Student: The target is bacterial phosphoribosylglycinamide formyltransferase: MVALADAVRDGRVPAAEIAVVLSDKPSAAGRVRARDRGLKTALVERRGRTREEHEREIISVLRAHGVEIVCLAGFMRLLSPCLIEEFRDSILNIHPSLLPAFPGLDAQRQAIEHGVKFSGCTVHFVDETLDGGPIITQRVVPVLDSDTEETLAARILVEEHKAYPEALALVCGGKYEVVGRRVVKK

The starting binder is: MEVIERFYKFEGEILRLIEYEYKGKKYLLVEYKDKIILFKKYDGEYYIKRSKNPDKKLIEFLKKLILKLN

Predicted structure:
């Protein structure tokens, strides 16, 4: 969230503006950071609702703010068909591995335990599969012999803050096409 | 997610500092040549959590530098 907001402010994503920062938890950290930057925020708690009921309210809030592209950041696992269909081909997510390697939770720990020499991050379109939509961009980091999941996470996070704005700029600019699973620049 | 990357020079080589949060805990990663030093933040102060054969001059430099970060 912060990296995207800063990139938009700094002109690195010239065709975009941040319409709203939506949270599903009352936890104040991300909302405080958004408000400190003068961004609109909205809280849509899950609170005993079905996934579909929660997503319908999320859709309502997003549409009320004129949202065209949804950027997920630490938000949930699988989305239901309701949200996916409403924003088909317009939902982005960032994952801290070189997908398809190490999908799901704790990707940094998976990478360390597997012994890979390189890892990174992936920005991709979201569809019905876990971490499986067409890849927009990736950034690579080395995995050092002395790394732990905590140190690897730092190196990946620096690249995530570059990759997400880069991907958003491509998508907002519209100068790409999806050919099968491949996102190719026009 | 909050990440602050800073670069310094120490004895002619690049010193890379990365302040970040991971799984609710605040860290400072220092990369110098092919070595790393990890600090964890407790009560507003940074303490060494992981270091492999650290140079005493580097540690003294880092302690002064970290005070400026706080």
């Amino acid at each position: 969230m912060v990296a995207l907001a800063d990139a938009v402010r700094d002109g690195r994503v010239p065709a975009a503006e941040i319409a709203v920062v939506l949270s599903d938890k009352p936890s104040a950290a991300g909302r405080v950071r958004a408000r400190d930057r003068g961004l609109k925020t909205a809280l849509v708690e899950r609170r005993g609702r079905t996934r579909e009921e929660h997503e319908r309210e999320i859709i309502s809030v997003l549409r009320a703010h004129g949202v065209e592209i949804v950027c997920l950041a630490g938000f949930m696992r699988l989305l239901s068909p309701c949200l996916i269909e409403e924003f088909r081909d317009s939902i982005l997510n960032i994952h801290p591995s070189l997908l398809p390697a190490f999908p799901g939770l704790d990707a940094q720990r998976q990478a360390i335990e597997h012994g890979v020499k390189f890892s990174g991050c992936t920005v991709h379109f979201v569809d019905e599969t876990l971490d499986g939509g067409p890849i927009i961009t990736q950034r690579v980091v080395p995995v050092l012999d002395s790394d732990t999941e905590e140190t690897l996470a730092a190196r990946i996070l620096v690249e995530e803050h570059k990759a997400y704005p880069e991907a958003l700029a491509l998508v907002c600019g519209g100068k790409y096409e999806v050919v099968g699973r491949r996102v190719v620049k026009k | 997610m909050e990440v602050i990357e800073r670069f310094y020079k120490f004895e002619g080589e690049i010193l890379r500092l990365i302040e970040y949060e991971y799984k609710g805990k605040k860290y400072l990663l220092v990369e110098y040549k092919d070595k790393i030093i990890l600090f964890k933040k407790y009560d507003g102060e940074y303490y060494i959590k992981r270091s492999k054969n650290p140079d005493k001059k580097l540690i003294e430099f880092l302690k002064k530098l970290i005070l400026k970060l706080n």

Tutor: Every structure and effect discussed here is computed rather than measured.

Student: Is M1->R + I18->K + I36->F in the binder likely to hurt the interaction?

Tutor: Yes, it likely hurts badly, and no reliable complex emerges. M1 has no lasting contact, but strand residue I18 rests on the target's V158, and I36 on its S146 and T151. Charge or extra bulk may fit poorly there.

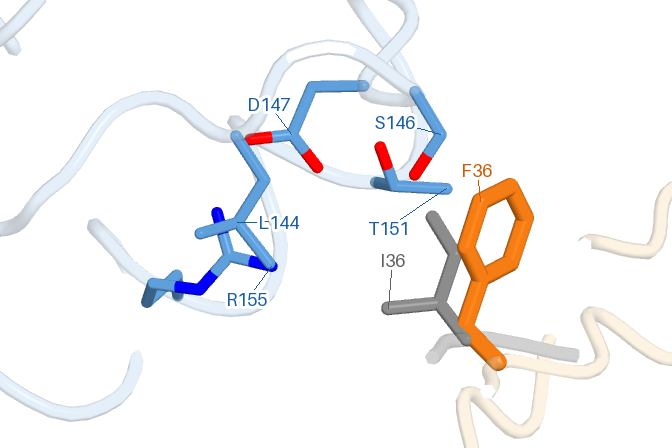
I36->F overlaid on the earlier pose near target S146 and T151, with the old side chain gray, the new orange and target residues blue. In every panel, a dashed line is a polar contact in that particular model; only those that persist from model to model count as bonds in the text.

Student: What does E5->D + R16->L + L29->F + E31->D do to complex formation?

Tutor: It is predicted to be strongly disfavoured, with no trustworthy placement. In the starting binder's strands, L29 sits against target T151 and A154, E31 pairs with target R155, R16 lies near that same positive charge, and E5 grazes target V158. Any of the four could be responsible.

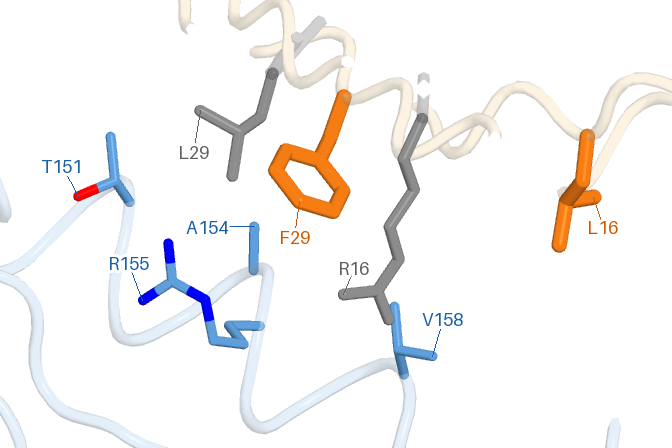
L29->F and R16->L beside target T151, A154, R155 and V158.

Student: Is the effect of I18->L on affinity positive, negative or null?

Tutor: Negative, by prediction. Leucine keeps the contact with target V158 and adds A154, but the binder's L29 loses A154. Side-chain shape seems to matter here, and isoleucine also generally suits strands better.

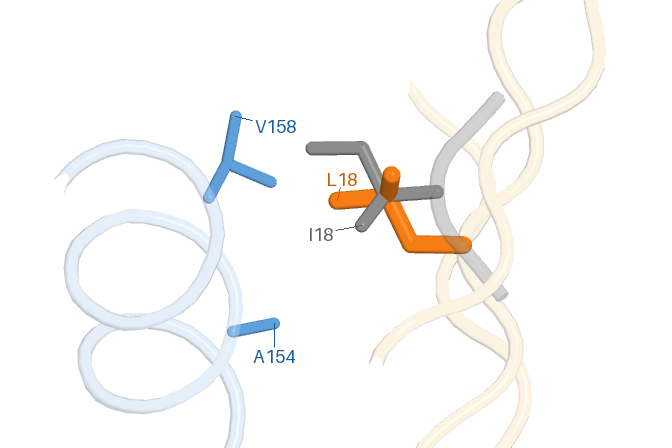
I18->L beside target A154 and V158.

Student: Would R50->Q weaken the interaction?

Tutor: No, it should actually help. On the fifth strand, arginine hydrogen-bonds to the backbone of target S146 and leans on T148. Glutamine does both and also hydrogen-bonds to T148, so a neutral amide appears to suit this polar loop. This variant becomes the running best.

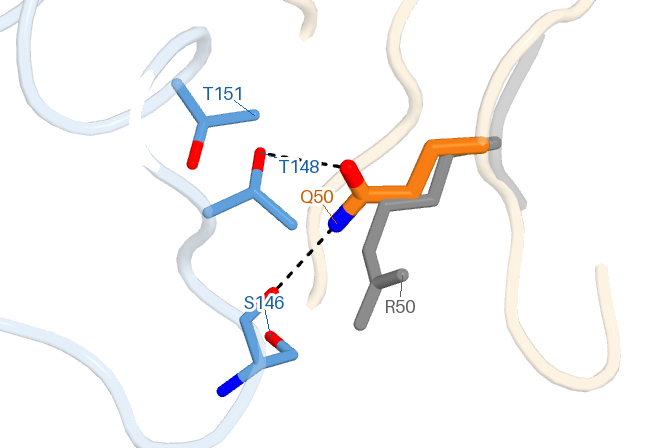
R50->Q beside target S146, T148 and T151.

Student: Predict how I14->E + L29->Y + K52->E affects complex formation.

Tutor: It is predicted to be much less favourable. Y29 keeps leucine's contacts and hydrogen-bonds to target R155, while the binder's E31 loses its salt bridge there. E52 newly touches target S146. Position 14 stays off the interface, though replacing a hydrophobic strand residue with a charge might unsettle the fold.

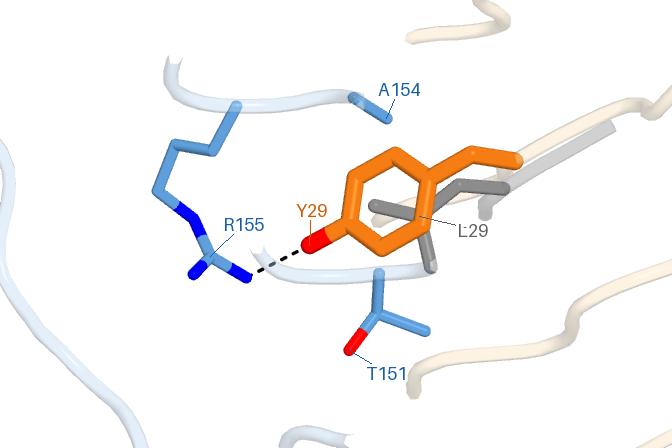
L29->Y beside target T151, A154 and R155.

Student: Is K52->E alone positive, negative or null for affinity?

Tutor: The prediction is negative. Neither side chain holds a target contact, so any explanation is indirect. The binder's L29, I36 and L38 lose contacts with target A154, S146 and T151 respectively, while its E5 and F39 gain some, suggesting a shifted sheet.

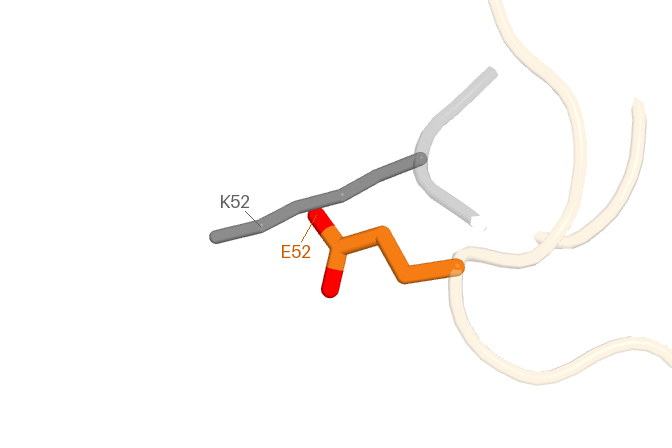
K52->E, with no target residue near enough to draw.

Student: Is V3->I + Y20->F + K26->G + Q50->N likely to do harm?

Tutor: Yes, probably a great deal. I3 keeps valine's contacts with target L157, V158 and H161, and position 26 stays clear. But F20 lacks the hydroxyl that bonds to the backbone of target E150, and the shorter N50 loses hold of target S146 and T148. Those missing hydrogen bonds are plausible causes.

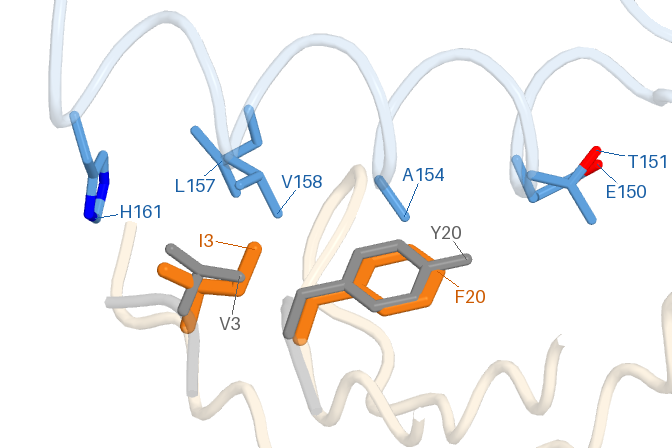
V3->I and Y20->F beside target E150, A154, L157, V158 and H161.

Student: How does complex formation fare with Y20->L + Y22->F + Q50->R?

Tutor: It is predicted to suffer greatly, and the binder finds no dependable position. In the running best, second-strand Y22 nestles among target Q108, E149, E150 and A153, hydrogen-bonding to E149. The variant removes both tyrosine hydroxyls and undoes the helpful glutamine, so the losses may compound.

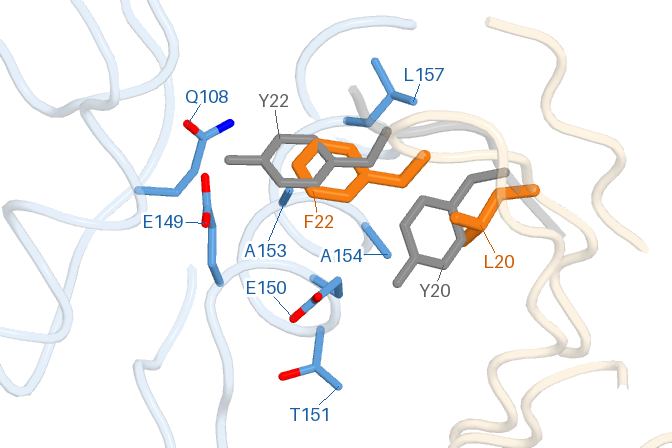
Y22->F and Y20->L beside target Q108, E149, E150, A153 and A154.

Student: Which way does E2->P + I18->L + L29->M + E31->D move affinity?

Tutor: Sharply down, in the prediction. P2 touches target R33, whereas glutamate grazed L157 and H161, and M29 keeps leucine's partners. L18 again reaches target A154, but was unfavourable alone. D31 loses the salt bridge to target R155, perhaps being too short.

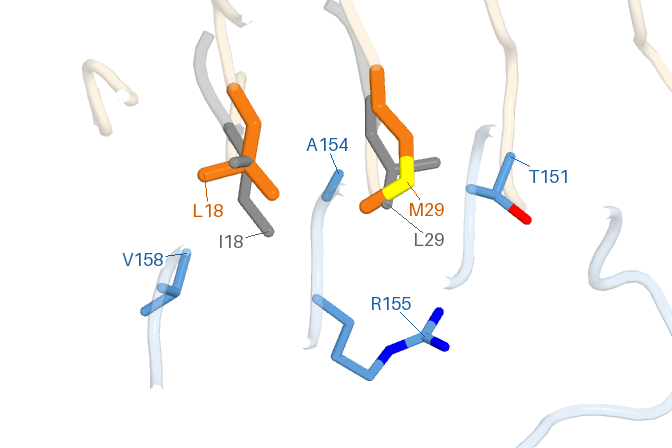
L29->M and I18->L beside target T151, A154, R155 and V158.

Student: Would L29->Y + I59->L + L65->I hurt the interaction?

Tutor: No, it is expected to help, giving a new running best. Third-strand Y29 covers target T151 and A154 and hydrogen-bonds to R155, while the binder's E31 gives up its salt bridge. The binder's E5, I18 and Y20 gain contacts along that target helix. Positions 59 and 65, in the binder's helix, stay off the target. Tyrosine is a plausible contributor, but it also appeared in a poor variant and is never tested alone.

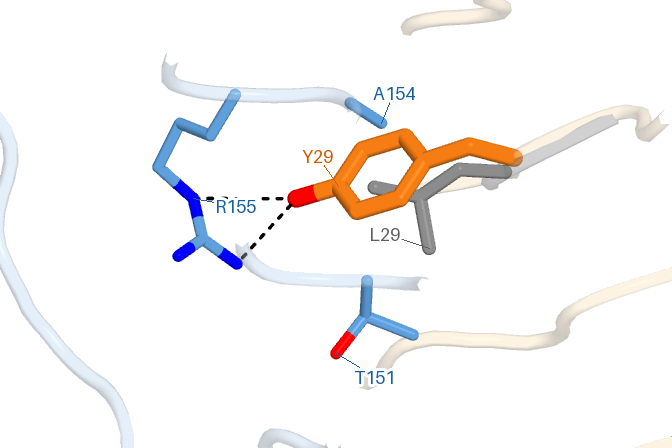
L29->Y near target T151, A154 and R155.

Student: Predict the outcome of Y22->F + K23->Q + L38->G + K49->E on complex formation.

Tutor: It is predicted to be heavily disfavoured, and the binder docks differently. F22 lies on target E150, T151 and A154, without the bond to E149. Q23 loses the loop lysine's salt bridges to target D106 and E149. G38 gives up leucine's contact with target T151, and E49 lands near the like-charged target D145. Losing several anchors probably lets the binder slide.

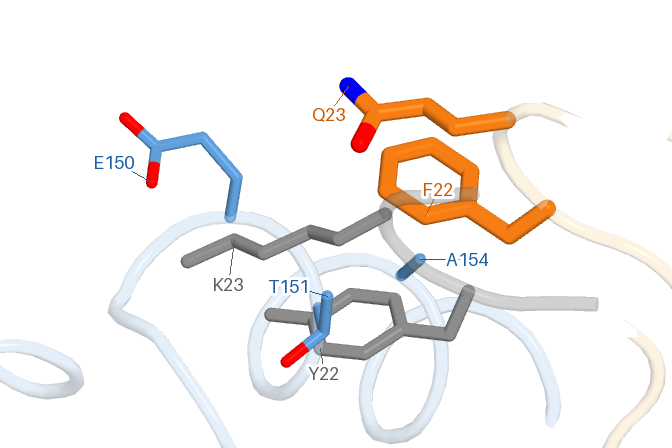
Y22->F and K23->Q near target E150, T151 and A154, with the old binder overlaid on the new pose.

Student: Is Y22->R + K23->E + L38->A + K49->M positive, negative or null for affinity?

Tutor: Strongly negative, as modelled, with no credible docking. K49 only brushed target E150, but the other substitutions remove Y22's ring, shrink L38 and reverse the charge facing target D106 and E149, which would plausibly repel them.

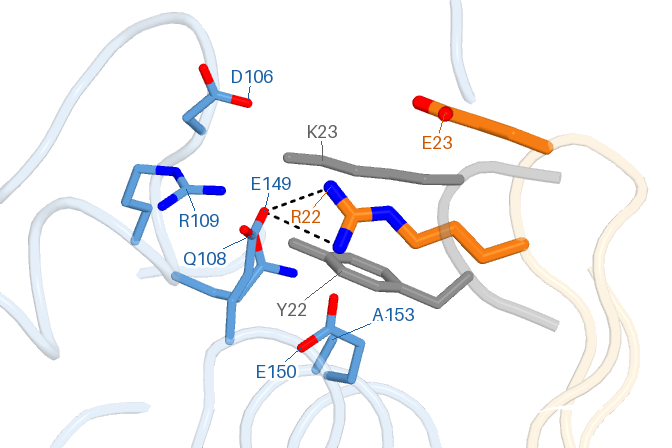
Y22->R and K23->E beside target D106, Q108, R109, E149 and E150.

Student: Is D34->G + E45->Q + Y47->K + K52->E likely to be harmful?

Tutor: No, it should improve the interaction, and it becomes the running best. Loop position 34 and fifth-strand positions 45 and 47 make no lasting target contact before or after. E52 now hydrogen-bonds to target S146, which lysine did not reach. Since K52->E alone was unfavourable earlier, any benefit from it seems to depend on the surrounding substitutions.

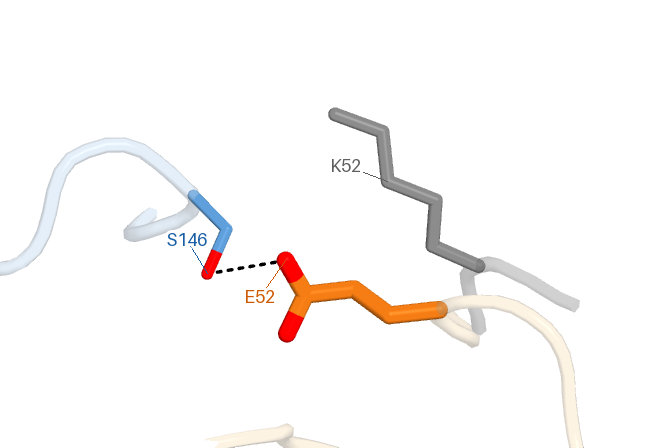
K52->E beside target S146.

Student: What happens to complex formation with Y20->H + Y22->R + E52->D?

Tutor: It is predicted to be severely disfavoured, leaving no convincing arrangement to inspect. The substituted residues hydrogen-bond to target E150, E149 and S146 respectively. Histidine and aspartate may fall short, and arginine lacks tyrosine's aromatic ring.

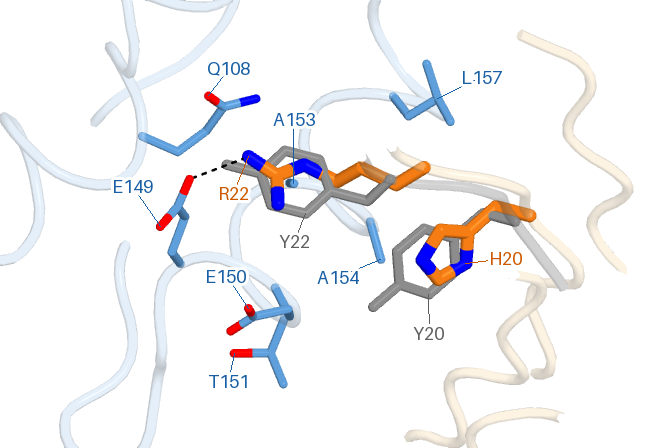
Y22->R and Y20->H beside target Q108, E149, E150, A154 and L157.

Student: Is the effect of E2->M + E31->K + L38->V + Q50->S on affinity positive, negative or null?

Tutor: The computed effect is very negative. M2 still touches target R33 but loses the salt bridge that E2 makes in the running best. K31 loses a faint contact with target R155, and V38 scarcely reaches target T151. S50 makes neither of glutamine's hydrogen bonds, and the binder's E52 loses its bond to target S146. The damage may be shared.

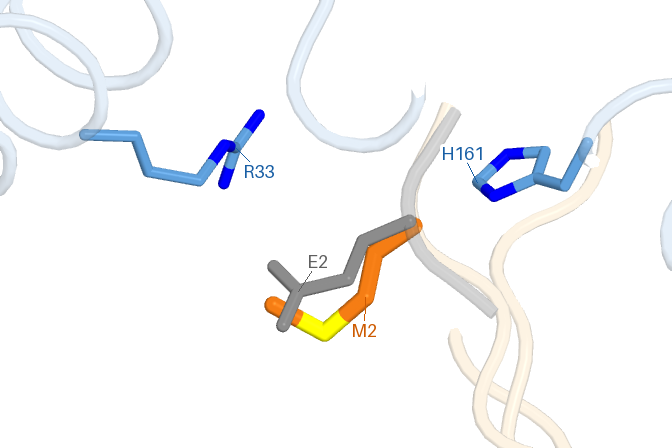
E2->M beside target R33 and H161.

Student: Which design is best overall?

Tutor: The one carrying L29->Y + D34->G + E45->Q + Y47->K + R50->Q + K52->E + I59->L + L65->I, predicted with a confident interface to be far better than the start: MEVIERFYKFEGEILRLIEYEYKGKKYLYVEYKGKIILFKKYDGQYKIKQSENPDKKLLEFLKKIILKLN

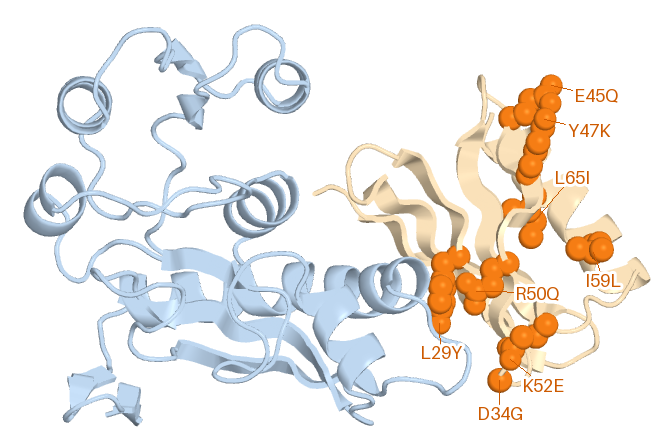
The final complex, with the target pale blue, the binder pale orange and side chains that differ from the start as orange spheres.

Student: What does this target want from a binder?

Tutor: The predictions favour a sheet laid along the target helix from E149 to H161. Hydrophobic binder residues V3, I18, I36 and L38 cover target L157, V158, A154 and T151. Tyrosines at binder positions 20, 22 and 29 combine packing with hydrogen bonds to the target's E150 backbone, E149 and R155.

At the edges, the binder's positive K23 meets target D106 and E149, and its negative E2 meets target R33. The target's S146 to T148 loop favours glutamine at binder position 50, the only gain traced to a single substitution, and accepts glutamate at 52 in some settings.

The predictions argue against leucine at 18 and, less firmly because these substitutions came in groups, against replacing Y20 or Y22, removing K23's charge, or shortening residues 38 and 50.